User: The target is enterobactin synthase subunit E from Pseudomonadota.

Target sequence: MLLRHPAVIHAALVSMEDELLGEKSCAYLVVKEPLRAVQVRRFLREQGVAEFKLPDRVECVASLPLTPVGKVDKKQLRQRLASRSPL

Starting nanobody, numbered sequentially along the chain: QVQLVESGGGLVQAGGSLRLSCAASERISSRYTMGWFRQAPGKEREFVAAILWSNGNTDYADSVKGRFTISRDNNKNTISLQMNSLKPEDTAVYYCAAAPYFSDYRYEGEYEHWGQGTQVTVSS

The two are predicted to dock like this:
């Protein structure tokens, strides 16, 4: 769904357990131009994505981390998300 | 679509108090941070206060700490801003806003829903 956005080159969505929300999620994006969570969430709503499926956080990154076999390393991305705290 | 409507603005003398309210058109999700921003004439909009809907934790701009209190009422689907010891420098249009729960809540660019604003004028 996010790869349909003209500014998005690569995307990875990760989620994990969260004490406050039950589950928290982050979209990690490699982009042609900067995108904020507001823009990404609005785009996804326009594509028909349900509110509960929207990422709670959006991070623009220079590259996605890869495993030795060349797949996106979601474990590293979850470790980054685990260190984020809300207010 | 969440719509936010502020109320409670007006004219008050310095040292006085006002209570602003912000009503949401739909139930506010626990996945939101709610905030108040203000914009004085000729200035950029600035952060005033935020509250995380899920746990009620709050934060304030230094200029309003100890004088302003943000609160929520889950049953009425509202947030409020109690403003005490008002100063002429507090004169501004006050906006209610909502952002995703992981937002940089002090940055207005993270907020996806905004009210129309309510004028607060503090006379000297």

Model: All structures and outcomes here come from prediction rather than measurement.

User: The first step is Asn57Lys/Tyr105Asn/Glu110Asp. Binder Asn57 and Tyr105 rest against target Leu87, Asn57 also hydrogen-bonding to its backbone, and binder Glu110 salt-bridges target Arg36. Does this mature affinity?

Model: No, predicted affinity erodes. Both Leu87 contacts and the salt bridge survive, but Lys57 lacks the hydrogen bond, and binder Phe102 loses its backbone bond to target Arg57. Those losses may explain it, though no single change can be blamed.

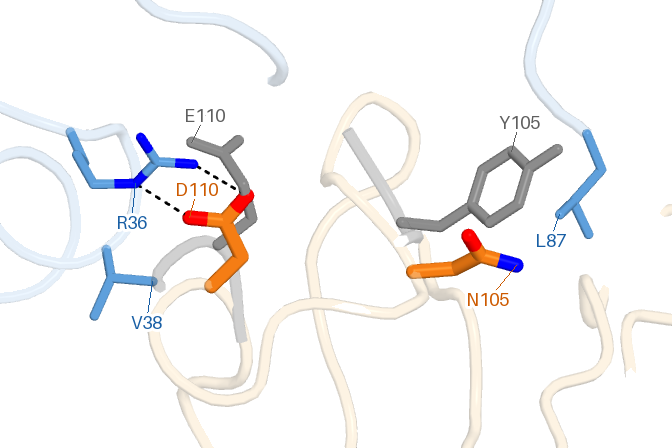
Glu110Asp and Tyr105Asn, with old side chains gray, new ones orange, and target Arg36, Val38 and Leu87 blue. The close-ups each come from a single predicted structure, whose polar contacts are dashed; a bond that most other predictions lack is treated as absent in the text.

User: Binder Asn55 only grazes target Leu20 and Leu87. Should I worry about Asn55Ser?

Model: Yes, binding is predicted to worsen. Serine makes no lasting target contact, perhaps because it is too short to reach.

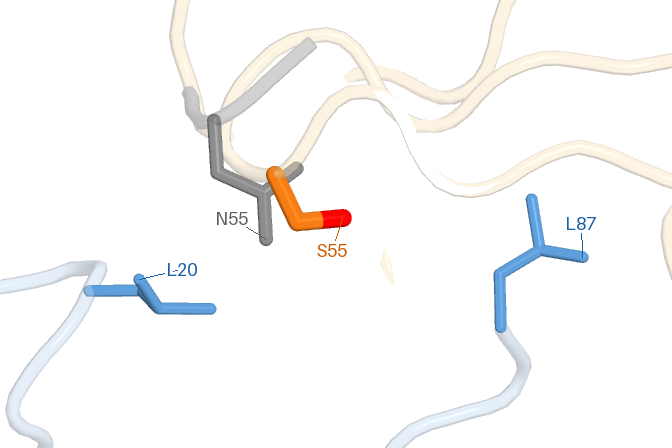
Asn55Ser with target Leu20 and Leu87.

User: Would you keep or drop Ser30Asn/Arg31Trp/Glu110Asp? Binder Ser30 brushes target Leu21, while binder Arg31 salt-bridges target Asp56 and hydrogen-bonds to the target backbone at Leu21 and Glu23.

Model: Drop it; modelled binding suffers. Asn30 stays peripheral and Asp110 retains the bridge to target Arg36, but Trp31 only leans on target Lys24. Losing arginine's charge and hydrogen bonds is a plausible cause, though not isolated here.

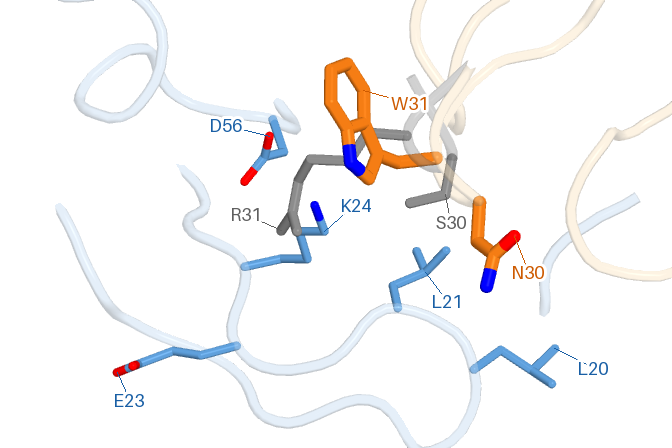
Arg31Trp and Ser30Asn with target Leu21, Glu23, Lys24 and Asp56.

User: Ser30Arg/Tyr101Met/Glu110Asp revisits two of those positions and replaces Tyr101, which lies against target Leu21 and Pro86. Does it damage the interface?

Model: No, it is predicted to benefit binding, so this becomes the parent for what follows. Arg30 touches target Leu21 and hydrogen-bonds to the backbone of target Leu20. Met101 keeps tyrosine's partners, and Asp110 still pairs with target Arg36. Arginine's reach or methionine's flexibility may outweigh two backbone hydrogen bonds lost elsewhere, but their contributions can't be separated.

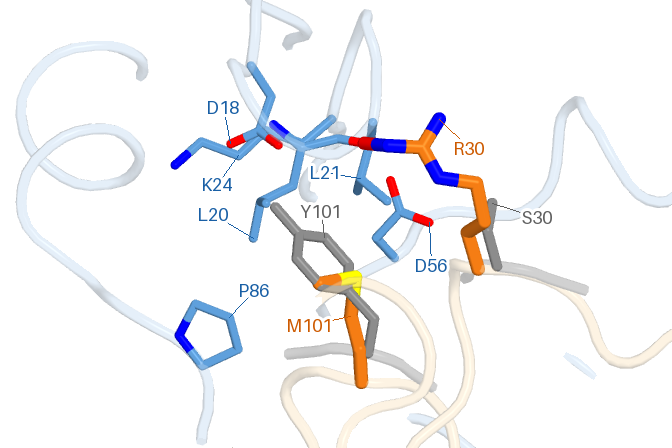
Tyr101Met and Ser30Arg with target Leu20, Leu21, Asp56 and Pro86.

User: If Tyr105Asn, replacing the ring against target Leu87, is the only difference from the parent, does binding remain the same?

Model: Yes, it is expected to stay about the same, and the parent stands. Asn105 hardly reaches Leu87, which suggests that the ring's contact is dispensable, although a new hydrogen bond from binder Tyr32 to target Glu51 may compensate.

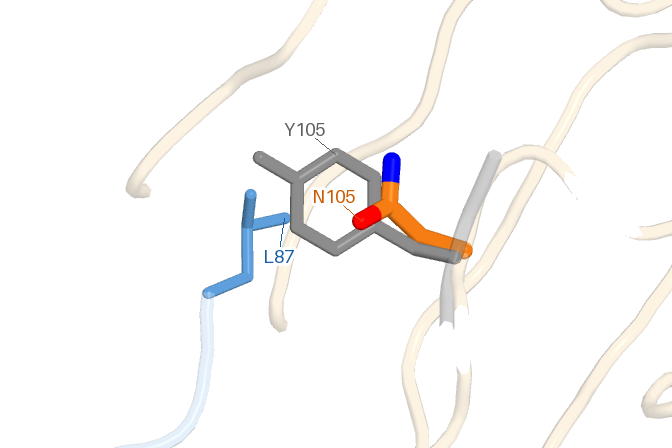
Tyr105Asn with target Leu87.

User: Is Tyr32Gln/Asn57Ser/Phe102Arg affinity-maturing? Tyr32 skims target Arg41, Arg45 and Glu51; Asn57 bonds to target Leu87; and Phe102 nestles among target Lys24, Asp56, Arg57, Arg84 and Pro86.

Model: No, predicted affinity erodes sharply. No reliable pose emerges, so the new contacts are unknown. An arginine among three positive target side chains may be repelled, but the other changes could also hurt.

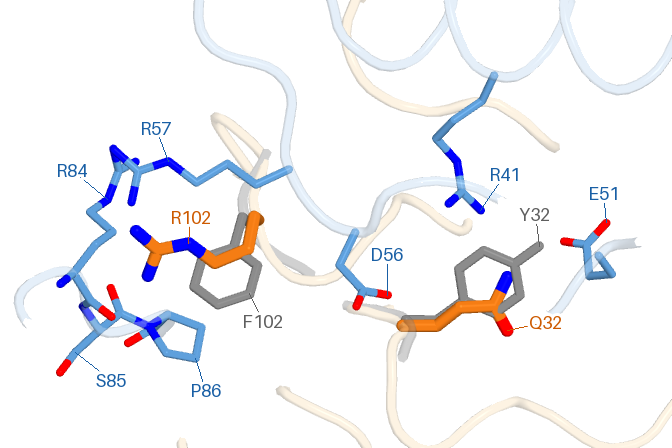
Phe102Arg and Tyr32Gln laid onto the parent's pose, with target Arg41, Glu51, Arg57 and Arg84.

User: Should I be concerned about Arg30Lys/Met101Asp/Gly109Ala? Arg30 contacts target Leu20 and Leu21, Met101 meets target Leu21 and Pro86, and Gly109 grazes target Val38.

Model: Yes, binding is predicted to worsen greatly, and the binder can't be placed with confidence. One possibility is that aspartate's charge is poorly tolerated between leucine and proline, where tyrosine and methionine both offer nonpolar surface.

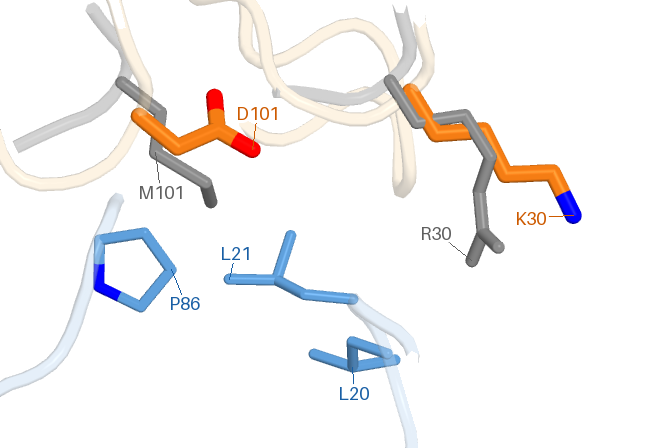
Met101Asp and Arg30Lys with target Leu20, Leu21 and Pro86.

User: Asn57Tyr alone replaces the amide that touches target Leu87 and bonds to its backbone. Keep or drop?

Model: Drop it; computed binding suffers badly, with no dependable pose. Tyrosine may be too large to make that bond. Lysine and serine also appear in losing steps here, consistent with a need for asparagine's particular geometry.

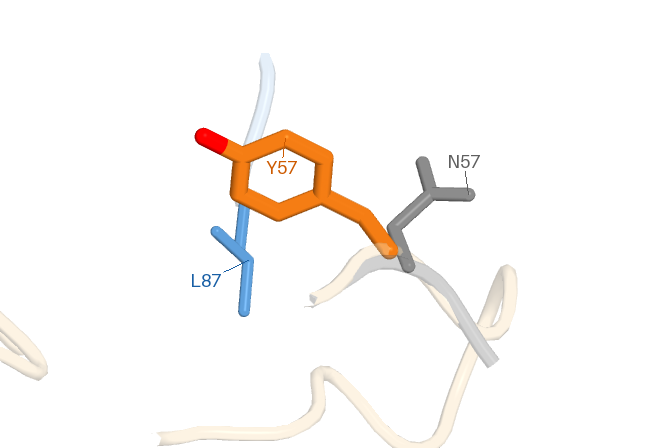
Asn57Tyr laid onto the parent's pose, with target Leu87.

User: Can you tell me whether Arg31Thr damages the interface? In the parent, Arg31 touches target Leu21, bonds to the backbone of target Glu23 and salt-bridges target Asp56.

Model: Yes, predicted binding suffers heavily. Thr31 manages only a faint contact with Asp56. As tryptophan also loses these interactions, the site probably needs arginine's charge and hydrogen-bond donors more than mere bulk.

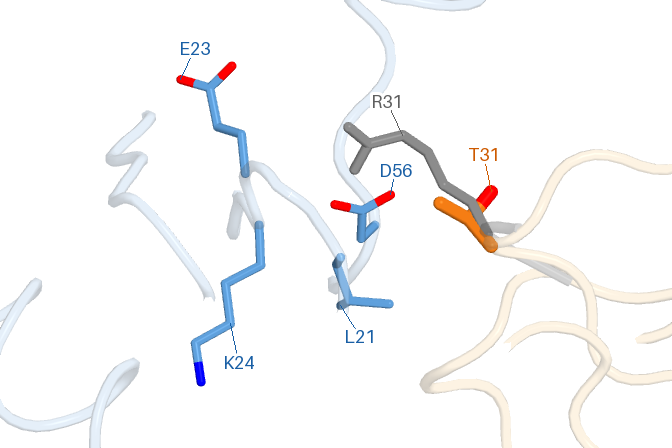
Arg31Thr with target Leu21, Glu23, Lys24 and Asp56.

User: Would binding remain the same with Ile51Tyr/Met101Phe/Glu112Trp? Ile51 brushes target Leu87, Met101 sits against target Leu21 and Pro86, and Glu112 touches target Val38 while salt-bridging target Arg41 and Arg45.

Model: No, it is expected to decrease steeply, and there is no trustworthy pose. Tryptophan can't balance two positive arginines as glutamate does, making it a reasonable suspect, although the other two new rings may contribute.

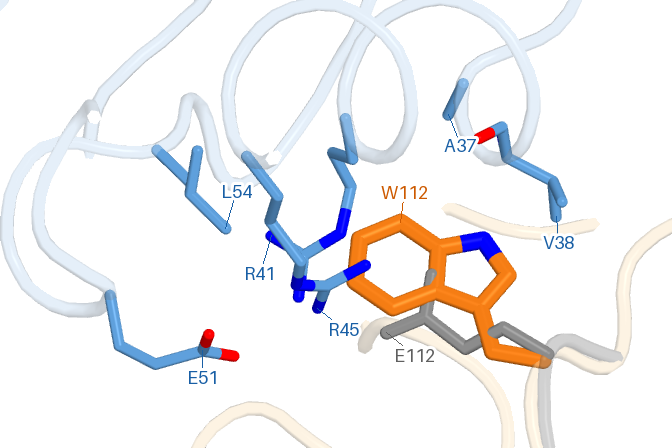
Glu112Trp laid onto the parent's pose, with target Val38, Arg41 and Arg45.

User: Binder Tyr111 scarcely meets target Val38. Would Tyr111Leu count as affinity-maturing?

Model: No, modelled affinity erodes. Leucine makes the same marginal contact, so the contacts don't explain the decline.

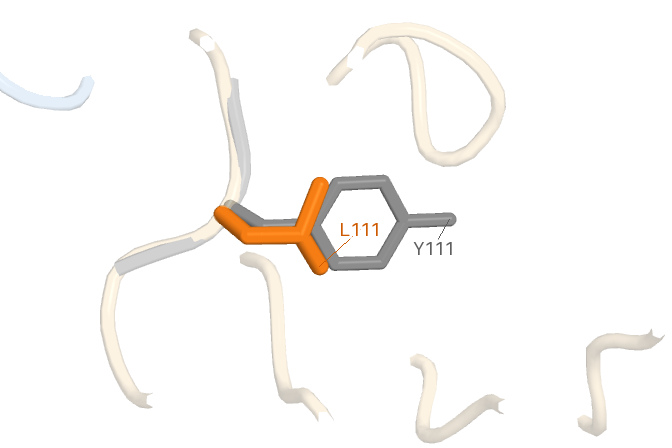
Tyr111Leu, with no target residue near enough to draw.

User: Is Ala50Leu/Ser54Asp/Gly109Arg cause for worry? All three original residues make only glancing contacts: Ala50 with target Leu87, Ser54 with target Leu20 and Leu21, and Gly109 with target Val38.

Model: Yes, binding is predicted to be far worse, with the binder's placement uncertain. These small residues may occupy spots with little room for bulk or charge, but the responsible change is unclear.

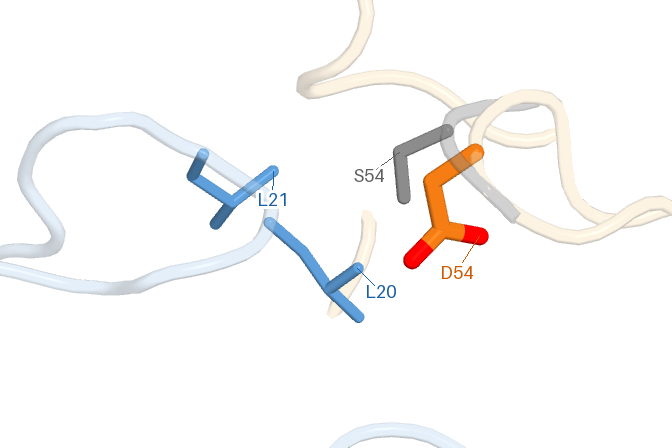
Ser54Asp with target Leu20 and Leu21.

User: Do you keep or drop Pro100Glu/Phe102Val/Glu112Ile? Pro100 leans on target Arg41, Phe102 fills the site around target Arg57 and Pro86, and Glu112 pairs with target Arg41 and Arg45.

Model: Drop it; predicted binding falls a long way, and no convincing pose forms. Removing both the aromatic ring and the salt-bridging carboxylate at 112 probably costs too much, whatever the new glutamate does.

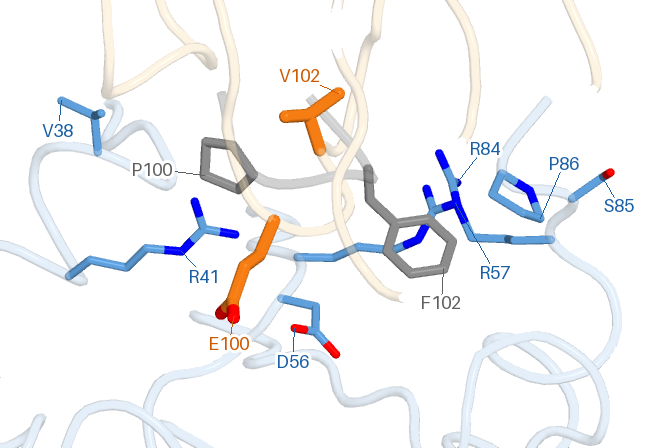
Phe102Val and Pro100Glu with target Arg41, Asp56, Arg57 and Pro86.

User: Binder Leu52 presses against target Pro86 and Leu87. Does Leu52Phe harm the interface?

Model: Yes, binding is expected to suffer. Phe52 keeps both contacts, but binder Asn57 loses its hydrogen bond to target Leu87. The larger ring may disturb that neighbouring fit.

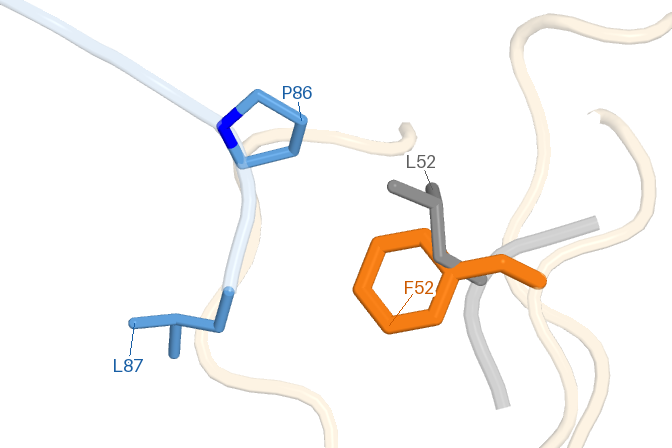
Leu52Phe with target Pro86 and Leu87.

User: If Phe102Val is the only change, replacing the ring among target Lys24, Asp56, Arg57, Arg84 and Pro86, does binding hold steady?

Model: No, computed binding decreases greatly. Of those partners, Val102 only grazes Arg57, and binder Arg31 loses its bond to target Glu23. Valine is hydrophobic but seems too short to span this site.

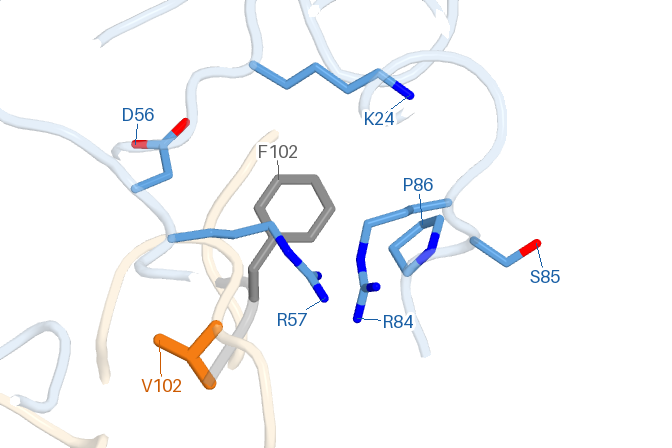
Phe102Val with target Lys24, Asp56, Arg57, Arg84 and Pro86.

User: Does Ile51Leu/Ser54Thr/Tyr111Ile mature affinity? Ile51 lightly touches target Leu87, Ser54 skims target Leu20 and Leu21, and Tyr111 brushes target Val38.

Model: No, predicted affinity erodes severely, leaving no reliable pose. Replacing Tyr111 with leucine is also unfavorable, so losing that ring may contribute, but such faint contacts don't account for the result.

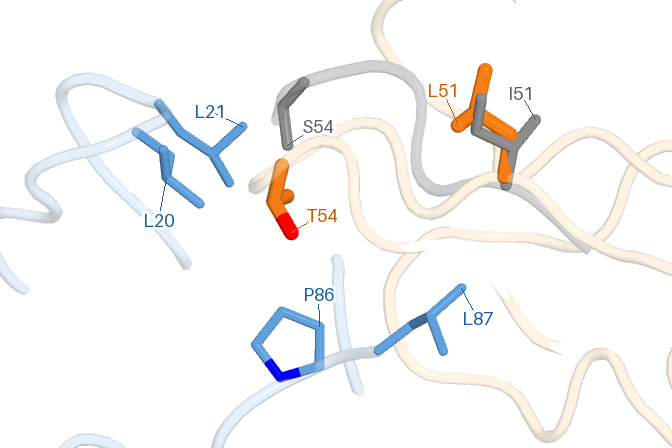
Ser54Thr and Ile51Leu laid onto the parent's pose, with target Leu20, Leu21 and Leu87.

User: Binder Pro100 rests on target Arg41. Should I worry about Pro100Ala?

Model: No, it is predicted to enhance binding and becomes the parent. Ala100 keeps the Arg41 contact. Binder Tyr32 gains a hydrogen bond to target Glu51, binder Asn55 trades contact with target Leu20 for a bond to the backbone of target Leu87, and binder Met101 reaches target Asp56. Removing proline's rigid ring may let the loop settle more comfortably.

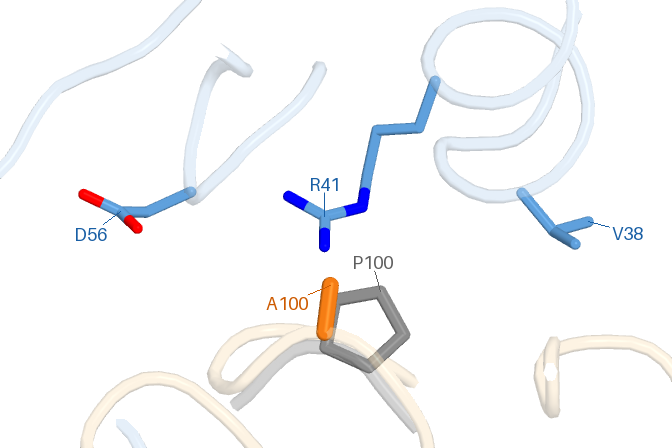
Pro100Ala with target Val38, Arg41 and Asp56.

User: Would you keep or drop Ile51Leu/Leu52Tyr/Phe102Met? Ile51 grazes target Leu87, Leu52 meets target Pro86 and Leu87, and Phe102 now contacts target Asp56, Arg57, Arg84, Ser85 and Pro86.

Model: Drop it; modelled binding is much weaker. Leu51 stays marginal, and Tyr52 gains a bond to the backbone of target Leu87 as binder Asn55 loses its own. Met102 picks up target Lys24 and Leu81 but leaves Ser85 and Pro86. Crowding at 52 or losing the ring at 102 would each fit the earlier single changes.

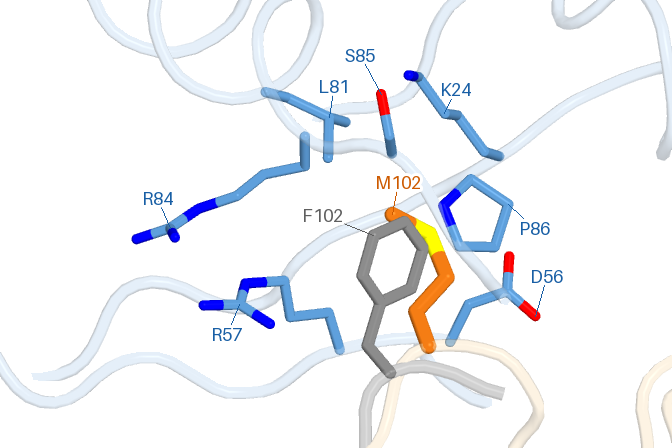
Phe102Met with target Lys24, Arg57, Leu81, Arg84 and Pro86.

User: Which design comes out best overall?

Model: The one carrying Ser30Arg/Pro100Ala/Tyr101Met/Glu110Asp. It is predicted to bind far better than the start, with a confidently modelled interface.

Final sequence: QVQLVESGGGLVQAGGSLRLSCAASERISRRYTMGWFRQAPGKEREFVAAILWSNGNTDYADSVKGRFTISRDNNKNTISLQMNSLKPEDTAVYYCAAAAMFSDYRYEGDYEHWGQGTQVTVSS

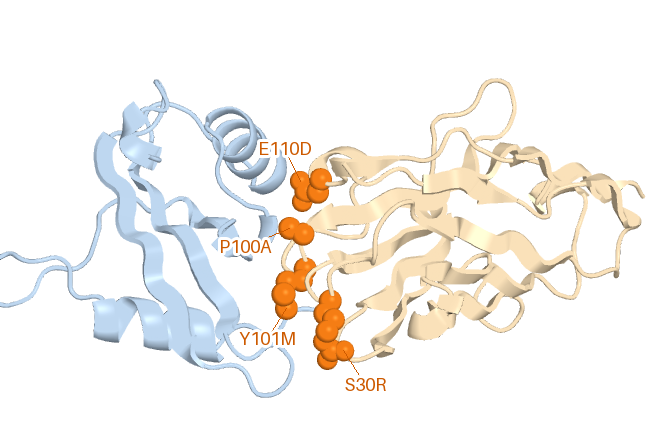
The whole final complex, with the target pale blue, the binder pale orange and side chains that differ from the start as orange spheres.

User: What does this target want from a binder?

Model: The predictions most clearly favor three binder residues: a long, positive Arg31 for target Asp56 and the nearby backbone, a compact amide at Asn57 for target Leu87, and an aromatic Phe102 spanning target Arg57, Arg84 and Pro86. Acidic side chains at binder 110 and 112 complement target Arg36, Arg41 and Arg45, though neither is tested alone.

Around these, the predictions prefer alanine to proline at binder 100, and favor keeping Leu52, Asn55 and Tyr111. Arg30, Met101 and Asp110 are supported only as a set, while 105 tolerates asparagine. They argue against shortening 31 or 102, putting rings at 52 or 57 and, less certainly, adding charge at 101 or 102. Avoid assuming that a lightly contacting position is free to change.